# Editing a nanobody against a gelsolin-like domain

The starting design is a 126-residue nanobody, modelled against a gelsolin-like domain-containing protein from Protostomia. Nothing here has been made or tested; all structures and binding effects are computed.

Target: MNRVDPAFARVDAKRAGFYVWRIENMQVVPIAKEFYGEFFRGDSYIVLSIKDVRGLDSHVHFWLGNDTSQDEAGVAAYKSVELDDLLGGSPVEHREVEGHESRRFLGYFPNGIK

Starting nanobody: EVQLQASGGGLVQAGGSLRLSCAASGRTSDILVAAWFRQAPGKEREFVTAIILLVDITSYTDSVKGRFTISRDNAKNTVYLEMNSLKPEDTAVYYCATSETYRRSLLSRLEEYDYWGQGTQVTVSS

Predicted starting complex, target first:
């Protein structure tokens, strides 16, 4: 049994949901919903979107700020694979880079990202 | 707009080795996964191996495990396939493929890959 990062414990893989985590000091930390959309360029983040329109449609994005360290970027990428494994390998994995985010990613934040 | 060039194929005796290269050009910074597939005459294109580029997590079809190794050189935007202990049944055109996204459970599926090279012929004689 692979050990699941405690930060992912609240994820309900079978229901629609939206989750944001930050990489802080090489650790995955959940973000309070009031701060969703606030991305600091010195950090890396993981975003999980689960939609249930004619079946589950899951996407995992790891967002890399322009000033994030190579080590923290690596943690974001690796923990995104770990989250993918927790969800059975079915989510689509996306890399997002500050200033070059995908349309799908930006669409999660109707008032934009900061 | 990624362009892939596979090379390194050739004729080799059974038990021999080859190293294939897949060089990427264009918008290569967006590539997240690369794979090798192969197609023998009269057969469907089949999965050989894949690598998730940022974390170097690899997957191999059973028939090549222990004999083939996928690797990458990010400075050259190139993915390699080291093939050892080659067998006549490894004879095929080998294709590299990449994608900007992936689904971990579907890395062996043709549909996961958006960009394809033209392929390089590997022929293993007995």
């Amino acid at each position: 049994m692979n050990r699941v990062d405690p930060a992912f414990a609240r994820v309900d893989a079978k229901r629609a949901g939206f989750y944001v985590w930050r990489i802080e000091n090489m650790q995955v930390v959940p973000i309070a919903k009031e701060f969703y959309g606030e991305f600091f360029r010195g950090d890396s983040y993981i975003v999980l979107s689960i939609k249930d329109v004619r079946g589950l449609d899951s996407h995992v994005h790891f967002w890399l700020g322009n000033d994030t360290s190579q080590d923290e970027a690596g943690v974001a990428a690796y923990k995104s694979v770990e989250l993918d494994d927790l969800l059975g390998g079915s989510p689509v994995e996306h890399r997002e880079v500050e200033g070059h985010e995908s349309r799908r990613f930006l669409g999660y934040f109707p008032n934009g990202i900061k | 707009e990624v362009q892939l060039q596979a090379s390194g194929g050739g004729l080799v005796q059974a038990g021999g080795s080859l190293r294939l290269s897949c060089a990427a050009s264009g918008r290569t910074s967006d590539i997240l996964v690369a794979a090798w597939f192969r197609q023998a005459p009269g057969k469907e294109r089949e999965f050989v191996t894949a690598i998730i580029l940022l974390v170097d997590i690899t997957s191999y079809t059973d028939s090549v495990k222990g004999r083939f190794t996928i690797s990458r050189d990010n400075a050259k935007n190139t993915v390699y396939l080291e093939m050892n202990s080659l067998k006549p049944e490894d004879t095929a055109v080998y294709y590299c493929a990449t994608s900007e996204t992936y689904r971990r459970s579907l890395l062996s599926r043709l549909e996961e890959y958006d960009y394809w090279g033209q392929g390089t012929q590997v022929t293993v004689s007995s």

Numbering is sequential along each chain, with no antibody scheme. Below, residues numbered 62 to 95 belong to the target and all others to the nanobody.

In CDR1, S29 makes a backbone hydrogen bond to target R95, and L32 rests on F62, E93, H94 and R95. In CDR2, L54, V55 and I57 cover F62 and a target helix at A77, Y78 and V81. CDR3 follows a target strand into the adjoining loop: T101 and R103 touch V92, Y102 pairs backbones with E93, and R104 and S105 both pair with G89. R104 also forms a salt bridge with D85.

Each step edits the parent, meaning the best design so far.

## Step 1: S29→G and S105→Q

Are these edits predicted to harm or help the complex?

Result: Neither; roughly neutral.

G29 keeps the bond to R95, which needs no side chain. Q105 loses one hydrogen bond to G89 but keeps the backbone pairing and reaches S90. The parent stays.

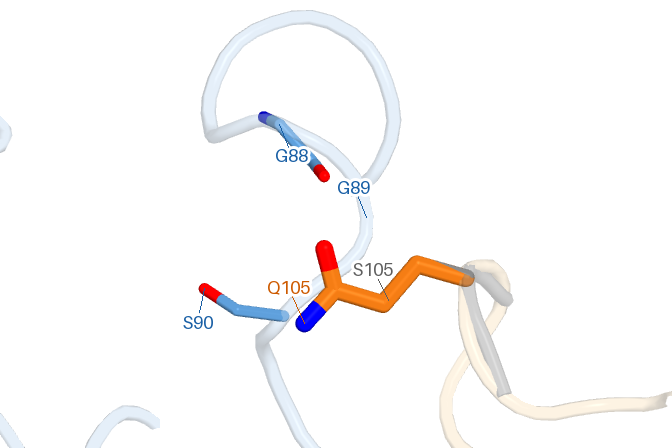
S105→Q beside G88, G89 and S90, with the old side chain gray, the new one orange and target residues blue. Dashes in these pictures mark polar contacts in a single prediction; the discussion ignores those that don't recur across predictions.

## Step 2: I57→K and R103→G

In the model, do these edits tighten or loosen the complex?

Result: They loosen it greatly.

The nanobody can no longer be placed reliably. I57 covered V81 and R103 lay against V92. Glycine removes that packing and makes CDR3 more flexible, though either edit could be responsible.

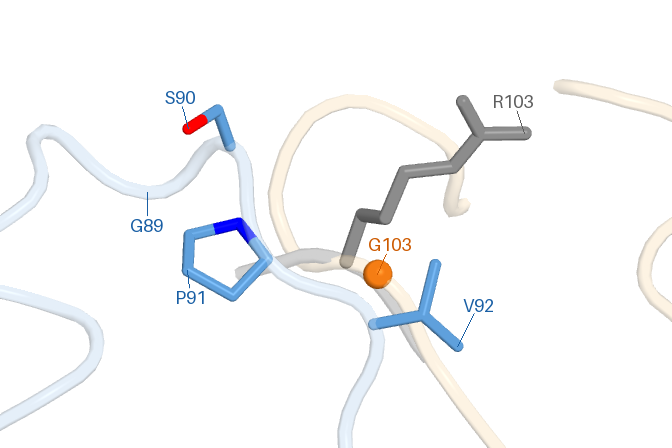
R103→G near target G89, S90, P91 and V92.

## Step 3: L32→H and T101→Q

Suppose our budget covers only variants predicted to bind better. Does this one qualify?

Result: No; predicted binding falls sharply.

No convincing arrangement emerges. Both old residues touched H94, and their longer or more polar replacements may fit that strand poorly.

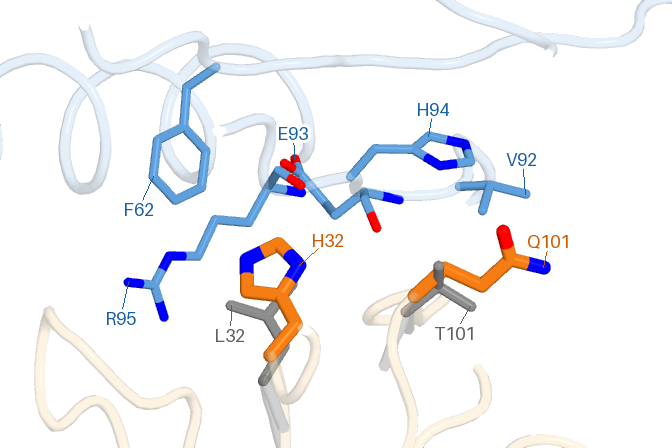
L32→H and T101→Q near target F62 and V92 through R95.

## Step 4: V55→I, Y102→F, R104→L and S105→N

Is this set expected to be harmful or helpful?

Result: Helpful.

L104 gives up the salt bridge but lies against V81, D84, D85 and G89. N105 hydrogen-bonds to the G88 backbone, and F102 keeps the pairing with E93. I55 extends to V81, which I57 leaves. Closer packing may outweigh the lost charge pair, but no edit can be credited alone. All four carry forward.

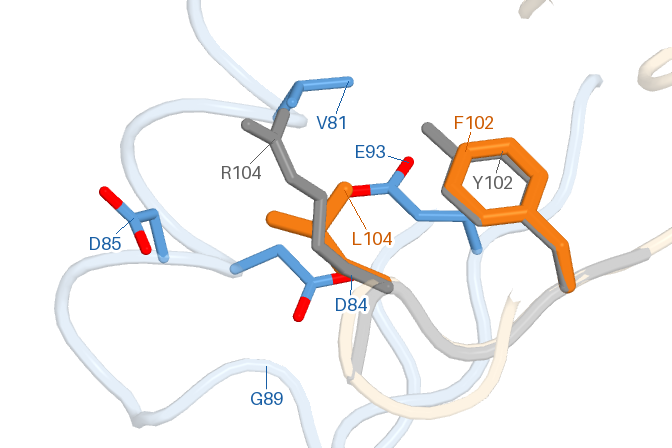
R104→L and Y102→F with target V81, D84, D85, G89 and E93.

## Step 5: L104→Y and N105→D

Does the modelled complex tighten or loosen?

Result: It loosens considerably.

D105 loses the bond to G88 and puts a negative charge near D85, a likely repulsion. The larger Y104 keeps its backbone bond to G89 but no longer packs there.

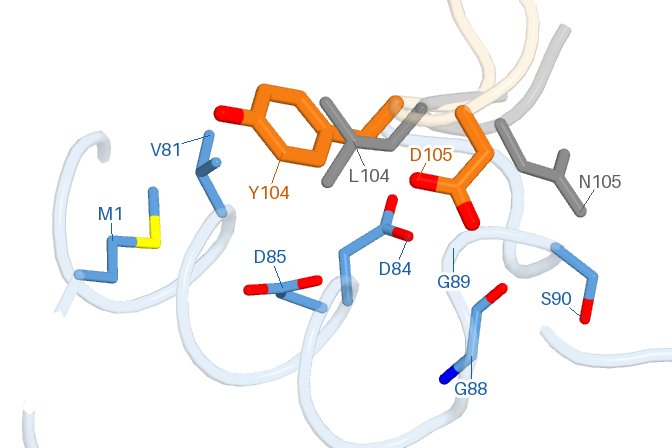
L104→Y and N105→D near target V81, D84, D85 and G88 through S90.

## Step 6: I57→R and R103→V

Does this pair earn a place in the budget?

Result: It does; predicted binding goes up.

Position 57 moves from Y78 to V81, and its arginine restores a salt bridge with D85, now from CDR2. V103 touches S90 as well as V92, and N105 gains another bond to G89. Valine's compact, branched shape plausibly suits this extended stretch. Both edits join the parent.

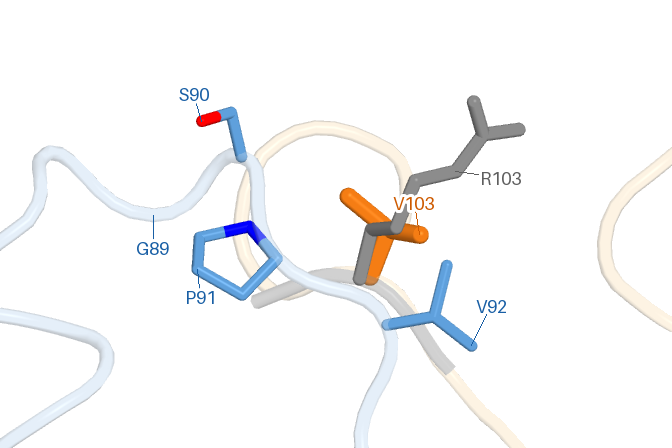
R103→V beside target G89, S90, P91 and V92.

## Step 7: L54→M, S99→A, V103→R and L104→R

Are these four predicted to harm or help?

Result: They harm the complex.

R104 bridges to D85 but loses leucine's packing on V81, D84 and G89. R103 lets go of S90, and N105 loses two hydrogen bonds. M54 keeps the F62 and A77 contacts, while position 99 stays off the target, so the arginines are the likelier cause.

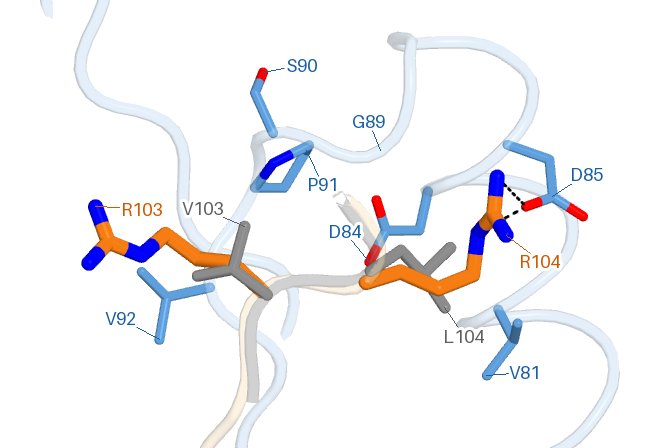
L104→R and V103→R near target V81, D84, D85 and G89 through V92.

## Step 8: L32→M and L104→H

In the model, is the complex tighter or looser?

Result: Much looser.

The model finds no dependable fit. Leucines that sat on H94 and R95, and between the helix and G89, become a flexible chain and a polar ring. Either could be the problem.

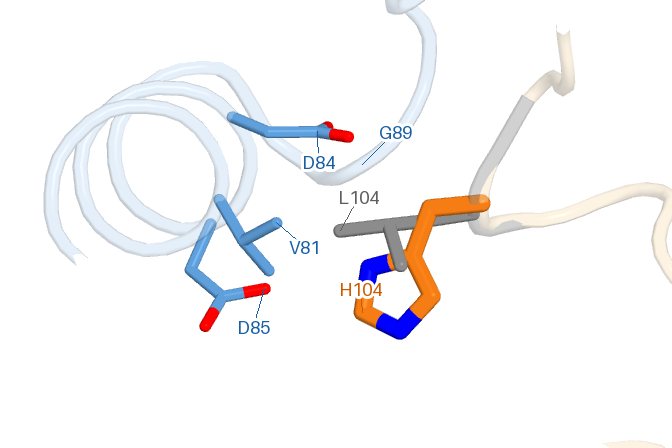
L104→H near target V81, D84, D85 and G89.

## Step 9: L54→Y and V103→W

Would this variant make the budget?

Result: No; expected binding drops steeply.

Its placement is uncertain. Large rings may crowd the spaces that leucine filled at F62 and A77, and valine at S90 and V92.

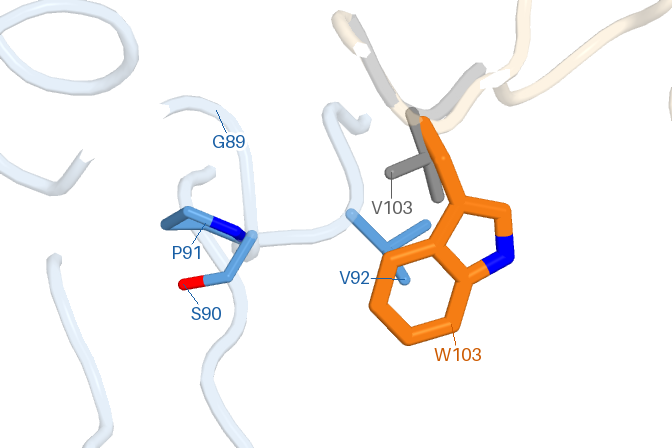
V103→W near target G89, S90, P91 and V92.

## Step 10: I55→H and T101→Y

Is the predicted effect harmful or helpful?

Result: Very harmful.

H55 loses A77, and Y101 trades H94 for V92. The unedited L104 also comes away from V81 and D85, suggesting that the rings disturb the wider fit.

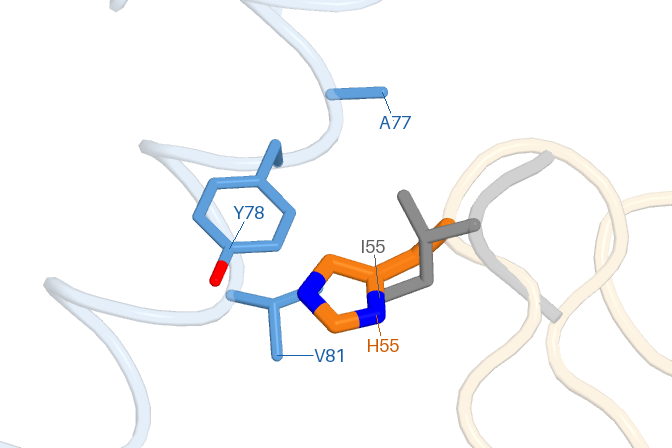
I55→H beside target A77, Y78 and V81.

## Step 11: L32→F and V103→A

Do these edits tighten or loosen the computed complex?

Result: They loosen it substantially.

F32 gains F62 and E93 but loses H94. A103 only grazes the stretch from G89 to V92, and N105 loses two hydrogen bonds. Alanine may be too small to steady the loop.

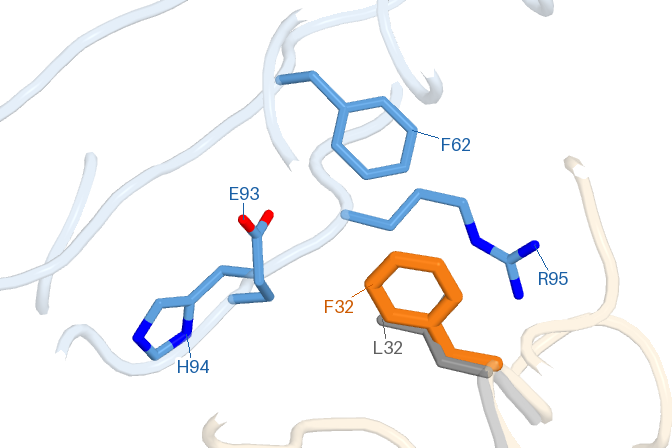
L32→F beside target F62, E93, H94 and R95.

## Step 12: V103→F and N105→G

Is this pair worth our budget?

Result: No; predicted binding is far weaker.

No clear binding mode remains. Phenylalanine adds bulk by S90 and V92, while glycine removes the side chain that bonded to G88 and G89. Both could unsettle CDR3.

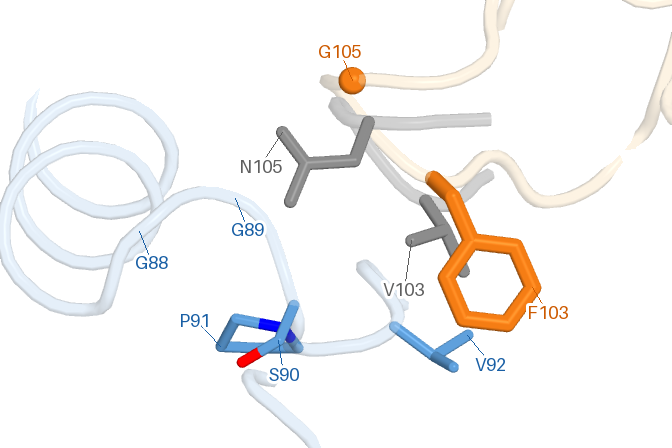
V103→F and N105→G near target G88 through V92.

## Step 13: V103→R and L104→R

Are these two alone expected to harm or help?

Result: They do considerable harm.

The contacts with S90, V81 and D84 go, along with one N105 bond to G89. With R57 already serving D85, a second salt bridge apparently cannot repay the lost packing. The drop exceeds step 7's, hinting that M54 or A99 softened it there.

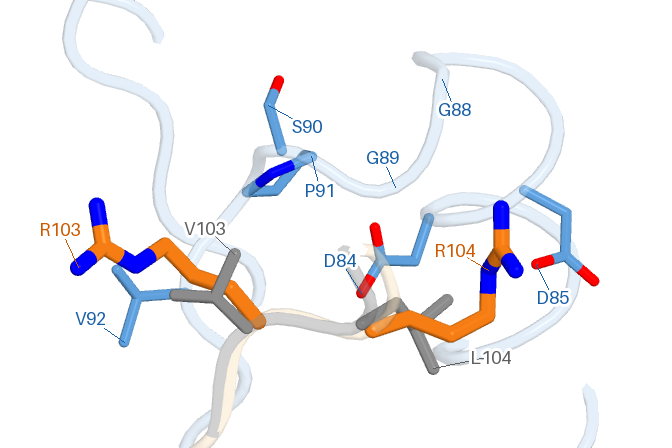
L104→R and V103→R near target D84, D85 and G88 through V92.

## Step 14: S29→W and F102→R

Does the model show a tighter or looser complex?

Result: A far looser one.

The nanobody finds no trustworthy position. Both sites made backbone bonds, to R95 and E93, which the new side chains may disturb. Any attraction between arginine and E93 seems insufficient.

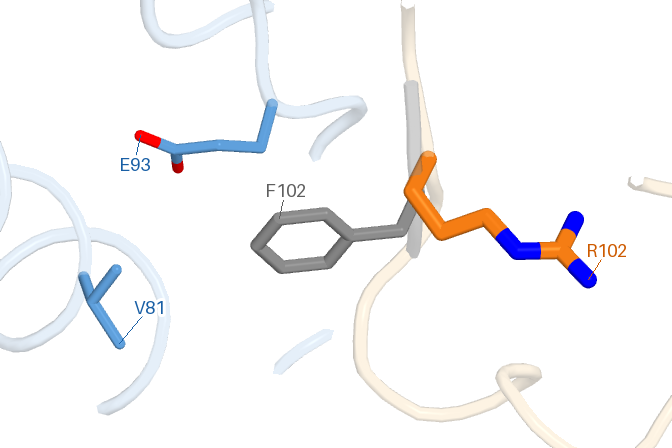
F102→R near target V81 and E93.

## Step 15: S29→D and I55→V

Does this variant qualify for the budget?

Result: No; predicted binding is flat.

D29 keeps the backbone bond to R95, and V55 still reaches A77, Y78 and V81. Either branched side chain seems adequate at 55. The parent is unchanged.

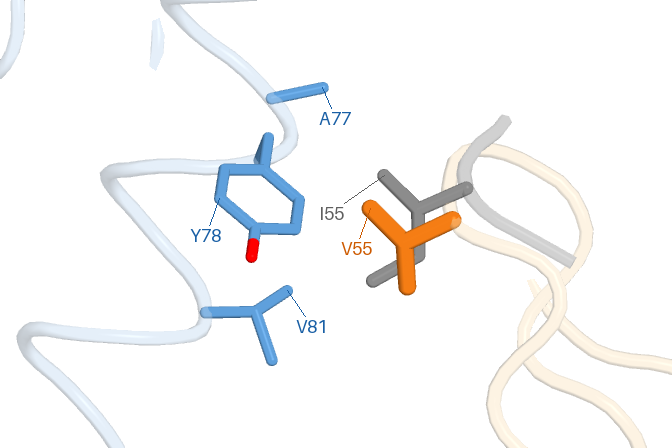
I55→V beside target A77, Y78 and V81.

## Step 16: F102→G and N105→G

Are these glycines predicted to harm or help?

Result: They harm the complex badly.

The model cannot settle on an arrangement. Glycine can still form backbone bonds to E93 and G89, but the lost side chains and extra flexibility probably make that pairing harder to hold.

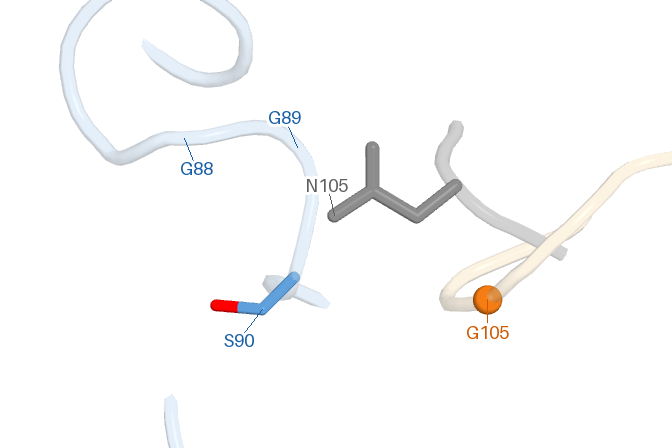
N105→G near target G88, G89 and S90, with the variant laid onto the parent's pose.

## Step 17: I52→L and L54→M

Do these edits tighten or loosen the modelled complex?

Result: They tighten it.

I52 had no lasting target contact, whereas L52 reaches V81. M54 keeps F62 and A77. The pair plausibly fills this nonpolar patch better, though their shares are unknown. Both carry forward.

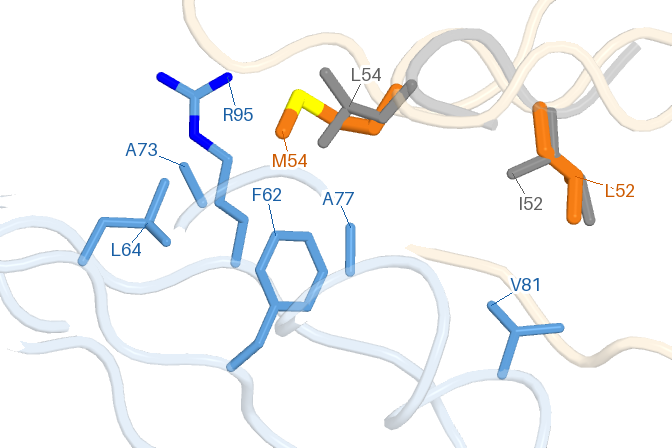
L54→M and I52→L near target F62, L64, A73, A77, V81 and R95.

## Step 18: I31→L and D56→G

Should the budget go to this pair?

Result: No; expected binding stays about level.

Neither position holds the target before or after. R57 slips off V81 at little apparent cost. The parent stays.

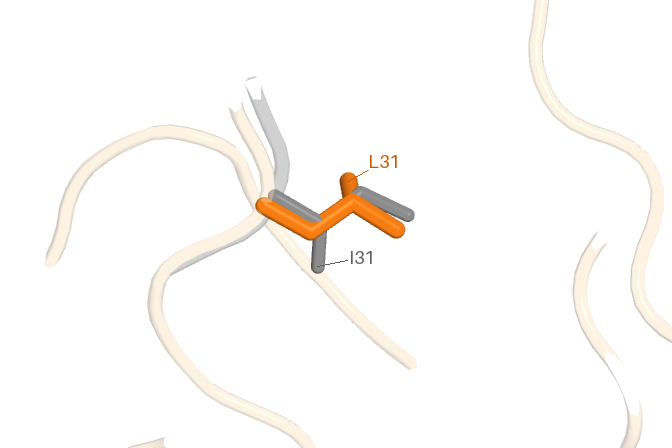
I31→L, with no target residue close enough to draw.

## Step 19: M54→L, V103→R, L104→R and N105→S

Are these reversions predicted to be harmful or helpful?

Result: Strongly harmful.

L54 retains its contacts, but R103 loses S90, R104 loses V81 and D84, and S105 loses G88. R57 also leaves V81. Again, the added salt bridge does not appear to compensate.

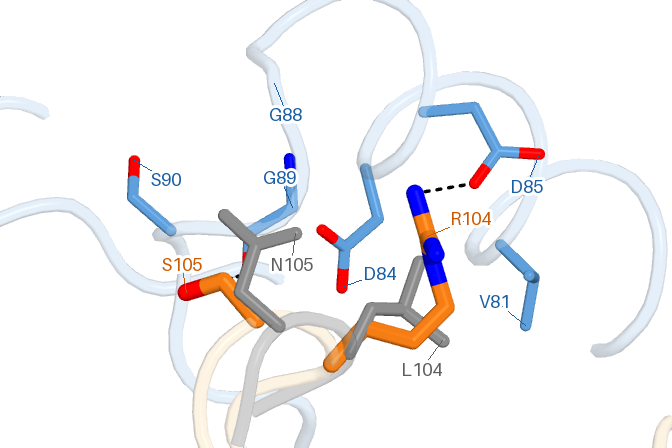
L104→R and N105→S near target V81, D84, D85 and G88 through S90.

## The best design

Step 17 gives the best design, carrying I52→L, L54→M, V55→I, I57→R, Y102→F, R103→V, R104→L and S105→N. Its predicted binding is far better than the start's, with moderate confidence in the interface.

Final nanobody: EVQLQASGGGLVQAGGSLRLSCAASGRTSDILVAAWFRQAPGKEREFVTAILLMIDRTSYTDSVKGRFTISRDNAKNTVYLEMNSLKPEDTAVYYCATSETFVLNLLSRLEEYDYWGQGTQVTVSS

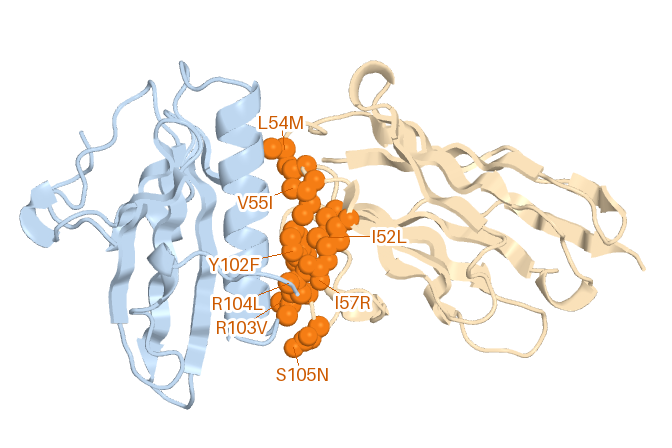
The final complex, with the target pale blue, the nanobody pale orange and side chains that differ from the start as orange spheres.

## What this target wants

The predictions favor a CDR3 that pairs backbones with target E93 and G89. That means keeping an aromatic residue at 102, valine at 103 against S90 and V92, leucine at 104 against V81, D84 and D85, and asparagine at 105 to bond with G88 and G89.

They also favor aliphatic packing from CDR2 over F62, A77, Y78 and V81: leucine at 52, methionine at 54, and isoleucine or valine at 55. Arginine at 57 supplies the charge for D85. L32 and T101 are best kept beside H94, while position 29 tolerates small side chains.

The models argue against glycines at 102, 103 or 105, rings at 32, 54, 55, 101, 103 or 104, a negative charge near D85, and restoring arginines at both 103 and 104. Since edits always came in groups, these preferences are inferences from combinations.